The target was pyrophosphatase PpaX.

Target sequence: MTTLIWDFDGTLVDSYEAIGEALKDTYAHYDLTFNEEWVMSFIIKESVKALLYKVAKEEDLDFAELSSFFKKEQEANDHKINPMPHMAEILKQTKQAGVSHFVYTHKGITANDVLERLGVHQYFTEVVTSANGFARKPEPEAIDYLLEKYHLDKSDTYYVGDRRIDVEAAENAGIKSINLGQPNSKINQKIADLSDIPVLLKA

Starting minibinder sequence: MSAFLKKLSLEDLKDFYNHVKAEEEEAFKEGRKKGLNENQILGELYSSGFYDEYPLVPLKRAIKEQKKEDKKNNQ

Computed backbone of the complex, before any changes:
């Protein structure tokens, strides 16, 4: 039985648009000019926290206040989290083909609300979030939990993600990896988008 | 190491670290009041973007590297 265990942010959903809107609203609150291309490039290369520290120093703002404001804006923009291209189509297609689906994310229980809003929660047998209290990736604890609870075949189980830490978590758990961002390896298959997955699984 | 972190002075690196550390400590205090275990609290911090791209470990590493550079320049 083929099993896909999914990361959430950057894999099932695209949170960058929501983050970008939260940053835009934060800049507007402080009367700062928002250069979208530059800002989004910076946070991809560095991080949001690094951006906020840089802005606080350059604009003589309180970092803690700036960070708190952004956090509130980020929470307010959860409704702007969008599905990755082909997400619902691929989940439906693979589910009908007998693939088992799970989510494992560092996001909190609000991942469930997003999955329900996007109409895809029913495809997942279990959604493991930070609320479950497992050790973070790349520690294999949460993946091992799913493997043991559901008696999953390690040789036909994949962790689907977008970052290096996701490939490492799969490796540490002794399963395969499918990844939007990391190069092919002995355990990892790079994909361009989610529509590659049904083709990869039939091969 | 982050190109951004390499540009920061030792003073700014410590300031950045202290702000991030204080935010982490406050989150643990609040999480413990809610009865969360340590991993659940870390997950809340990750969900809020606290551990997005700059965990405390890279900042500690950057501080150590800058101290080495400052000692060499003061020889």
């Amino acid at each position: 039985m083929t099993t896909l265990i999914w990361d959430f942010d950057g894999t099932l959903v695209d949170s960058y648009e929501a983050i970008g809107e939260a940053l835009k609203d934060t800049y507007a609150h402080y009367d700062l000019t928002f250069n979208e291309e530059w800002v989004m490039s910076f946070i991809i290369k560095e991080s949001v926290k690094a951006l906020l520290y840089k802005v606080a120093k350059e604009e003589d703002l309180d970092f803690a206040e700036l960070s708190s404001f952004f956090k509130k804006e980020q929470e307010a923009n959860d409704h702007k989290i969008n599905p990755m291209p082909h997400m619902a189509e691929i989940l439906k297609q693979t589910k009908q083909a007998g693939v088992s689906h799970f989510v494992y994310t560092h996001k909190g229980i609000t991942a469930n609300d997003v999955l329900e809003r996007l109409g895809v929660h029913q495809y997942f047998t279990e959604v493991v979030t930070s609320a479950n209290g497992f050790a973070r990736k790349p520690e294999p604890e949460a993946i091992d939990y799913l493997l043991e609870k559901y008696h999953l075949d390690k040789s036909d189980t994949y962790y689907v993600g977008d970052r290096r830490i996701d490939v490492e978590a799969a490796e540490n758990a002794g399963i395969k990896s499918i990844n939007l961002g990391q190069p092919n390896s002995k355990i990892n298959q790079k994909i361009a988008d989610l529509s590659d997955i049904p083709v990869l699984l039939k091969a | 190491m982050s190109a951004f972190l390499k540009k920061l002075s030792l003073e700014d690196l410590k300031d950045f670290y202290n702000h991030v550390k204080a935010e982490e400590e406050e989150a643990f205090k609040e999480g413990r009041k809610k009865g969360l275990n340590e991993n659940q609290i870390l997950g809340e911090l990750y969900s809020s973007g606290f551990y997005d791209e700059y965990p405390l470990v890279p900042l500690k590493r950057a501080i150590k590297e800058q101290k080495k550079e400052d000692k060499k320049n003061n020889q």

All structures and binding effects described here were predicted, and none was measured.

## Step 1: F4L/D15P/L42F

The F4L/D15P/L42F variant underperformed the starting design in predicted binding. Binder F4, in helix 1, had rested against target F42, E46, A50, Y53 and K54, and binder D15 had hydrogen-bonded to target Y53, whereas binder L42 only grazed target R136. The variant could not be placed reliably on the target. Removing an aromatic ring and putting proline in helix 2 were both plausible causes, but their effects could not be separated.

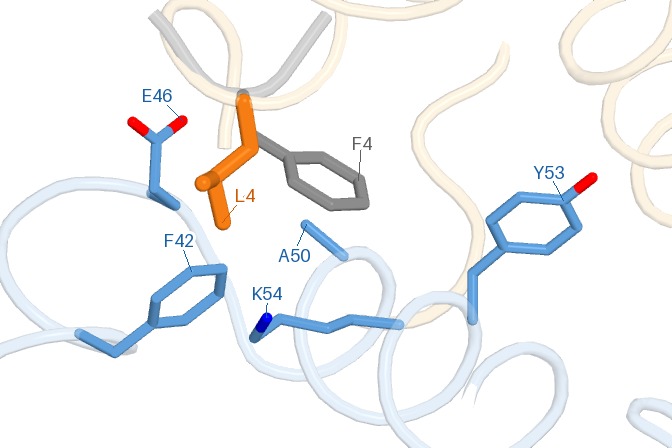
F4L overlaid on the earlier pose, with the old side chain in gray, the new one in orange, and target F42, E46, A50, Y53 and K54 in blue. Each close-up shows one of several predicted models, with close polar atoms joined by dashes; the text follows the consensus of the predictions, so the two can differ.

## Step 2: F16A

The predicted affinity conferred by F16A fell far below that of the starting design. From helix 2, binder F16 had packed against target K49, A50, Y53 and F63. No dependable binding geometry emerged with alanine, suggesting that a methyl group was too small to cover this largely nonpolar patch.

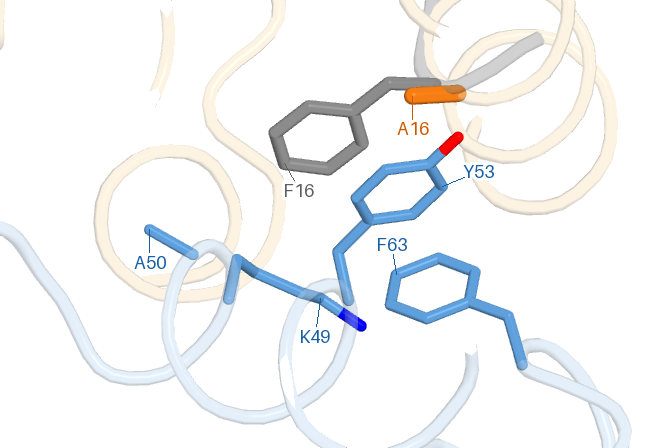
F16A overlaid on the earlier pose beside target K49, A50, Y53 and F63.

## Step 3: F16L/E53S/Y54F

Calculations indicated that F16L/E53S/Y54F disfavored complex formation relative to the starting design. The mutations removed the ring of binder F16 and the hydroxyl of binder Y54, both residues that lay against target K49. Binder E53 had made only marginal contact. The variant's placement was uncertain, so poorer packing by leucine remained just one possible explanation.

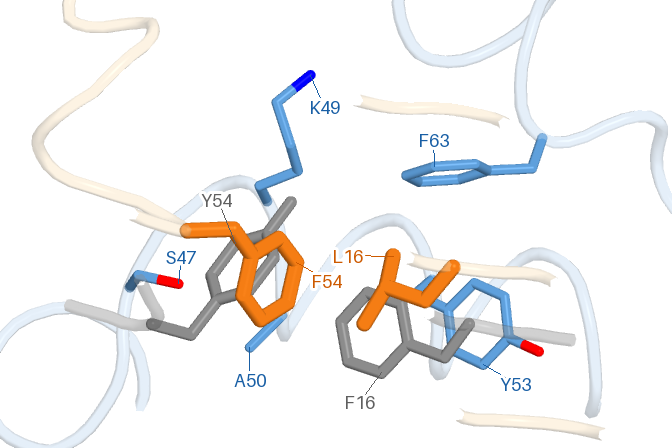
F16L and Y54F with target S47, K49, A50, Y53 and F63.

## Step 4: D15Y

In modelled binding, the D15Y variant fell short of the starting design. Binder D15 had both touched and hydrogen-bonded to target Y53, and the variant had no well-defined bound position. A bulky ring may have been unable to reproduce the interaction of the short carboxylate.

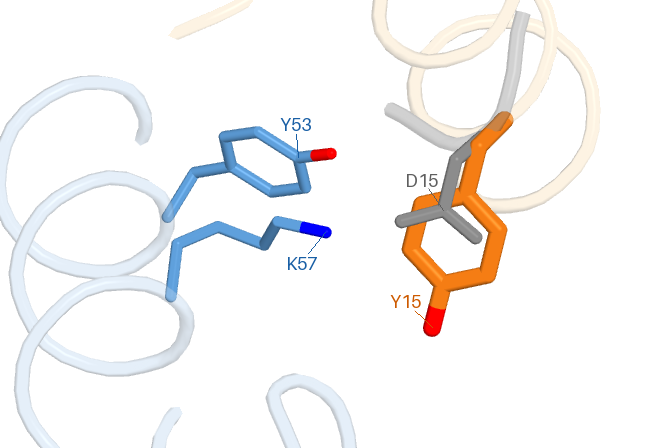
D15Y overlaid on the earlier pose near target Y53 and K57.

## Step 5: N39E

The computed affinity conferred by N39E far exceeded that of the starting design. Binder N39, in helix 3, had hydrogen-bonded to the backbone of target G133 and contacted G133 and F134. Glutamate gave up that bond but extended the packing to target A135. Its negative charge may also have suited the nearby target R136 and K137, although no salt bridge appeared.

Elsewhere, binder V20 gained contact with target K49 while binder Y54 lost it. New hydrogen bonds joined binder E23 to target S67 and binder E44, through the backbone, to target K71. The benefit may therefore have been spread across the interface. N39E was carried forward in the best design so far.

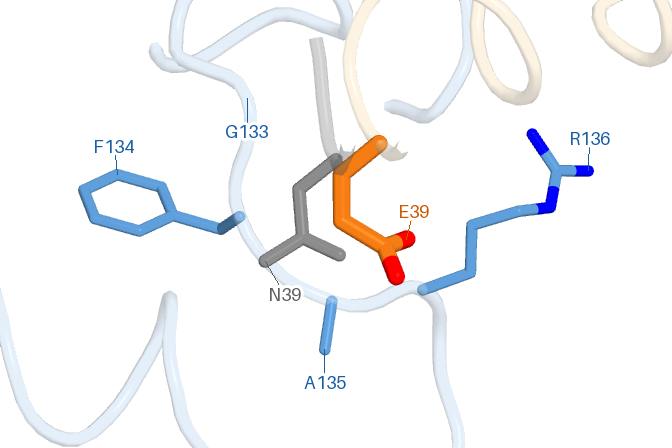
N39E beside target G133, F134, A135 and R136.

## Step 6: D12H/D15S/G49S

Calculations indicated that D12H/D15S/G49S strongly disfavored binding relative to the best design so far. At binder position 12, histidine replaced a salt bridge to target K57 with a hydrogen bond and packing. Binder S15 lost the hydrogen bond to target Y53 and scarcely reached its ring, while binder S49 only brushed the surface around target D9. A weaker hold on target Y53 could have contributed, though no mutation was tested alone.

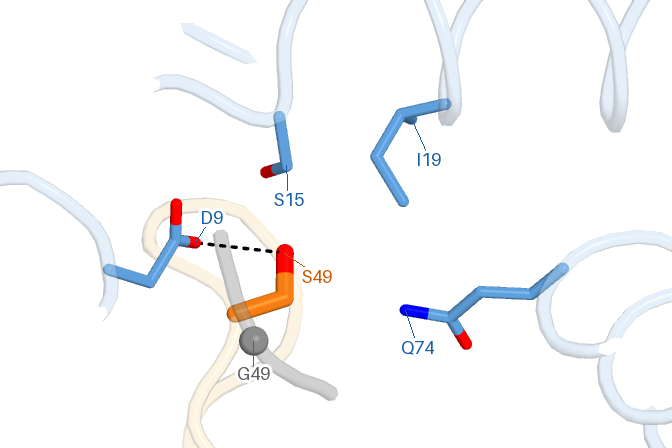
G49S with target D9, S15, I19 and Q74.

## Step 7: F4Y/D12E/S48T

The F4Y/D12E/S48T variant's predicted binding roughly paralleled that of the best design so far, and the mutations were not kept. Binder Y4 preserved the contacts of phenylalanine, and binder T48 retained a backbone hydrogen bond with target Q74. Binder E12 kept its backbone bond with target Y53 but lost the salt bridge to target K57. This suggested that position 4 could accommodate either aromatic ring and that the bridge was dispensable here.

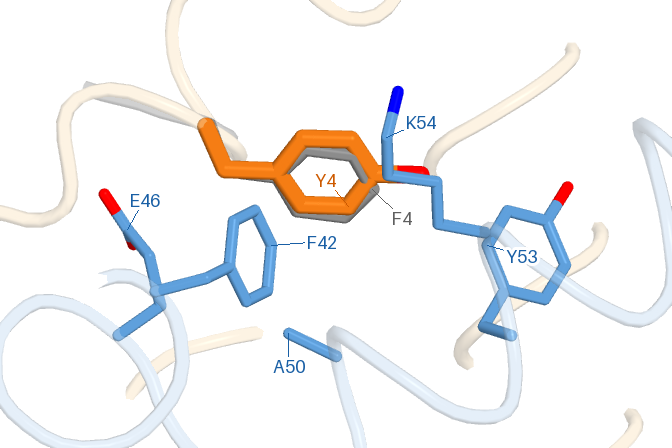
F4Y against target F42, E46, A50, Y53 and K54.

## Step 8: F50K

The affinity expected from F50K trailed that of the best design so far by a wide margin. Binder F50, in a loop, had leaned on target I19, whereas lysine found no stable partner. The binder shifted, and its D12 lost the salt bridge to target K57. A charged side chain was probably a poor substitute at this hydrophobic contact.

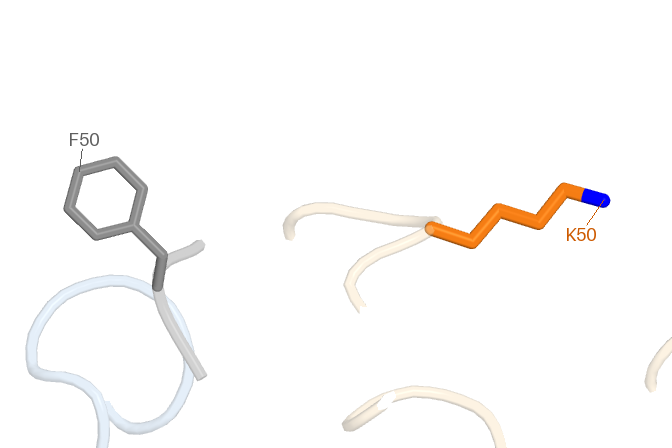
F50K with the earlier binder overlaid on the new pose and no target residue near enough to show.

## Step 9: F16P

F16P was calculated to make complex formation much less favorable than in the best design so far. Binder F16 had covered target K49, A50 and Y53, and no reliable complex was obtained without it. Proline lacks both the aromatic ring and the backbone amide hydrogen, so it may have disturbed helix 2 as well as the packing.

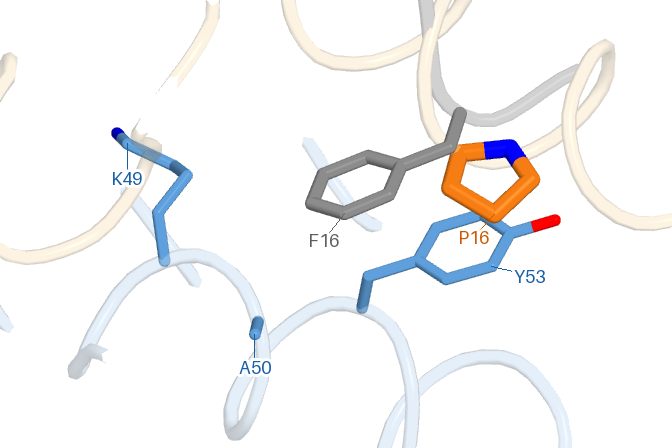
F16P overlaid on the earlier pose beside target K49, A50 and Y53.

## Step 10: H19L/E44Q/F50L

The H19L/E44Q/F50L variant outperformed the best design so far in predicted binding. Binder L19 lay against target Y53 and F63, as histidine had, and binder Q44 kept the backbone hydrogen bond with target K71. Binder L50 maintained contact with target I19 and also reached Y16. Binder F16 regained target F63, although binder D12 lost its salt bridge to target K57 and binder D15 its packing against target Y53.

Leucine may have suited the aromatic patch better than the more polar histidine, and may have fitted position 50 more closely than phenylalanine. No single mutation could be credited, and all three were carried forward with N39E.

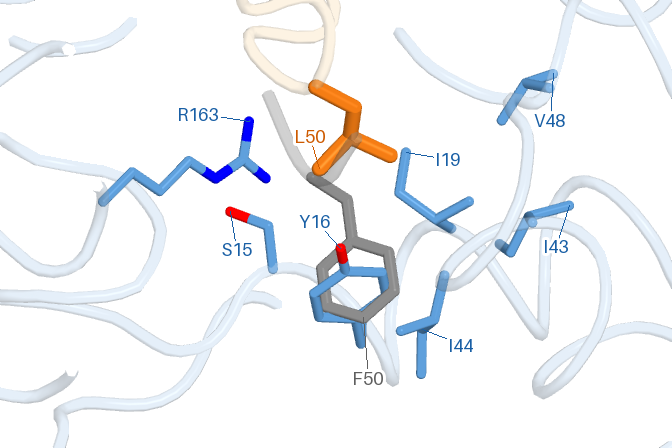
F50L among target S15, Y16, I19, I43, I44, V48 and R163.

## Step 11: A3G

With A3G, modelled affinity dropped far below that of the best design so far. Binder A3 had only skimmed target E46, and glycine formed a backbone hydrogen bond with it. However, the distant binder loop rearranged: L50 left target Y16 and I19, and binder Y51 moved from target K49 to I19 and I43. Glycine might have loosened helix 1, but the local contacts did not explain the loss.

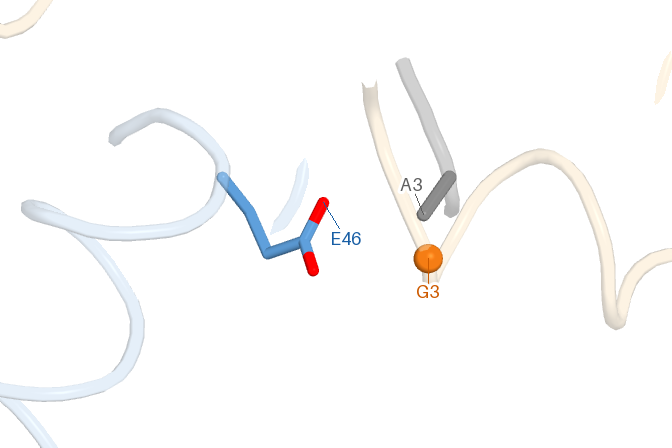
A3G next to target E46.

## Step 12: G43R

Calculations indicated that G43R greatly impaired binding compared with the best design so far. Binder G43, in helix 3, had lightly touched target H106 and S130. Arginine contacted target I109 and formed a salt bridge with D113, but the binder moved, separating its E39 from target G133 and F134 and its E23 from target F63. The long side chain apparently gained its contacts at the expense of the existing fit.

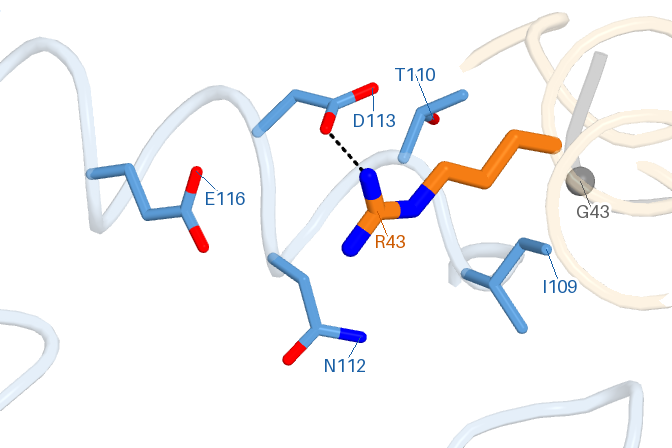
G43R near target I109, T110, N112, D113 and E116, with the earlier binder overlaid on the new pose.

## Step 13: G49N

The G49N variant's computed binding was about level with that of the best design so far, and the mutation was not retained. Binder G49 had made glancing contact with target D9, and asparagine made no persistent contact. Backbone hydrogen bonds appeared between binder A3 and target E46 and between binder L50 and target R163, with no evident net benefit.

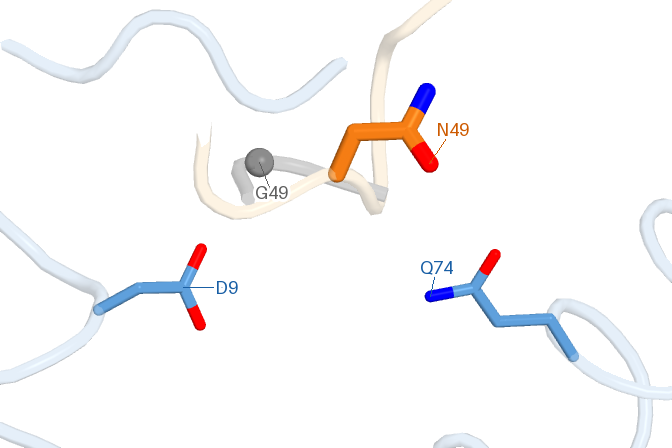
G49N with target D9 and Q74.

## Step 14: F16L

The predicted affinity conferred by F16L lagged far behind that of the best design so far. Leucine still touched target Y53 and F63 but no longer reached K49 or A50. Neighboring packing also suffered, as binder V20 lost target K49 and binder E23 lost target F63. Together with the alanine and proline results, this implied that position 16 needed the size and flat shape of phenylalanine in addition to its hydrophobicity.

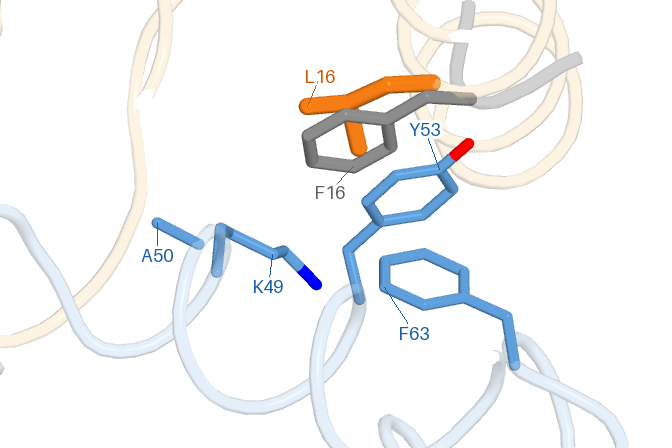
F16L beside target K49, A50, Y53 and F63.

## Step 15: F4I/V20L/Y46F

In the calculations, F4I/V20L/Y46F strongly disfavored association relative to the best design so far. Binder I4 lost contact with target A50 and Y53 and the backbone hydrogen bond with target E46. Binder L20 kept the partners of valine, and binder F46 gained target R136. Further away, binder S47 lost its hydrogen bond to target K71. Reduced coverage by the branched isoleucine was a likely contributor, though its effect was not isolated.

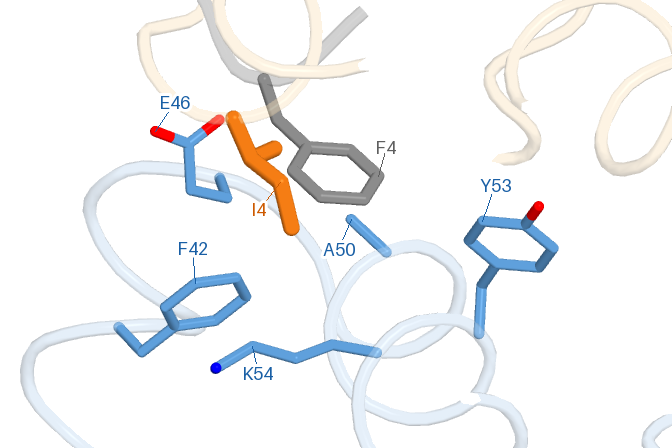
F4I with target F42, E46, A50, Y53 and K54.

## Step 16: E23W

The E23W variant was predicted to bind less well than the best design so far. Binder E23 had formed a salt bridge with target K49, hydrogen-bonded to S67 and rested on F63. Tryptophan instead lay against target K49, A64 and S67 and hydrogen-bonded to S68, while binder L50 lost target Y16 and I19. The added surface seemingly did not compensate for the lost charge pair and loop packing.

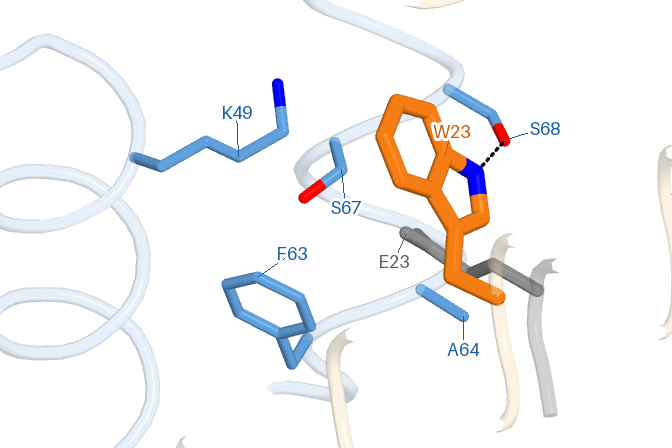
E23W among target K49, F63, A64, S67 and S68.

## Step 17: D12F

The affinity computed for D12F was much lower than that of the best design so far. Binder D12 had contributed only a backbone hydrogen bond with target Y53, which did not account for so large an effect, and the variant could not be positioned with confidence. Since glutamate had been tolerated in step 7, an acidic side chain may have been preferred near target K57 even without a steady salt bridge.

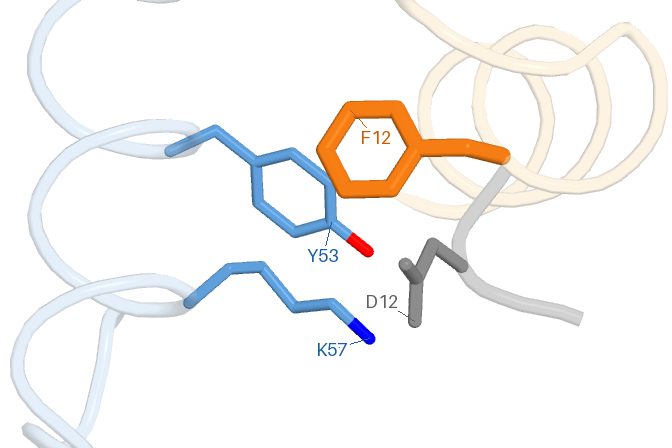
D12F near target Y53 and K57.

## Step 18: S2K/Q40E/G49Y

Calculations indicated that S2K/Q40E/G49Y weakened binding relative to the best design so far. Binder K2 touched target E46 without the hydrogen bond that serine had made. Binder E40 lost glutamine's hydrogen bond to the backbone of target A131, consistent with a carboxylate being unable to donate one. Binder Y49 added packing against target D9, S15 and I19, which apparently did not offset the losses.

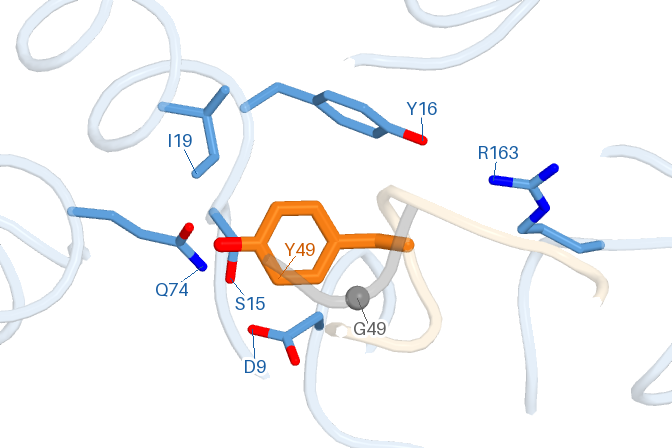
G49Y with target D9, S15, Y16, I19, Q74 and R163, with the earlier binder overlaid on the new pose.

## Final design and target preferences

The best design overall was H19L/N39E/E44Q/F50L, reached in step 10. It had a confidently modelled interface and was predicted to bind far better than the starting design.

Final sequence: MSAFLKKLSLEDLKDFYNLVKAEEEEAFKEGRKKGLNEEQILGQLYSSGLYDEYPLVPLKRAIKEQKKEDKKNNQ

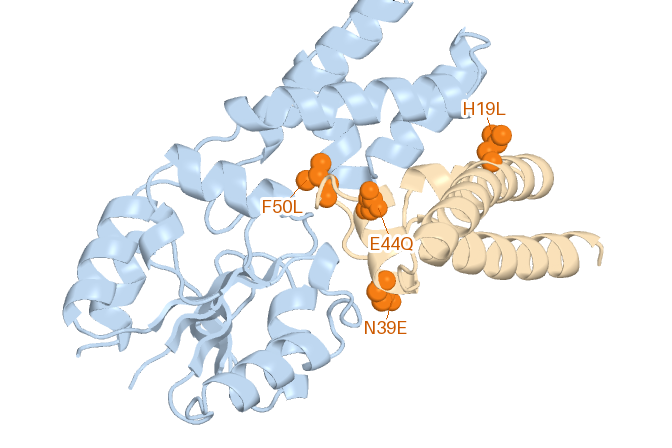
The final complex, with the target in pale blue, the binder in pale orange and the side chains that differ from the start as orange spheres.

The predictions favored aromatic side chains against the target helix bearing K49, A50 and Y53: phenylalanine at binder position 16 and, on less direct evidence, phenylalanine or tyrosine at position 4. Nonpolar binder L19 and V20 extended this patch over target F63. Around it, acidic residues were preferred at binder positions 12, 15 and 23, with D15 pairing with target K57 and E23 with target K49 in the final complex.

Elsewhere, the predictions favored glutamate at binder position 39 against target G133 to A135, the only gain traced to a single mutation. They also supported glycine at binder position 43 and a hydrophobic residue such as leucine at position 50, facing target Y16 and I19. Hydrogen-bond donors at binder positions 2 and 40 appeared useful, although they were changed only in combination. The changes to avoid were shrinking the aromatic anchors, introducing proline or glycine at the tested helical sites, placing lysine at position 50, and adding bulk at positions 12, 15, 23 or 43, even where it created new contacts.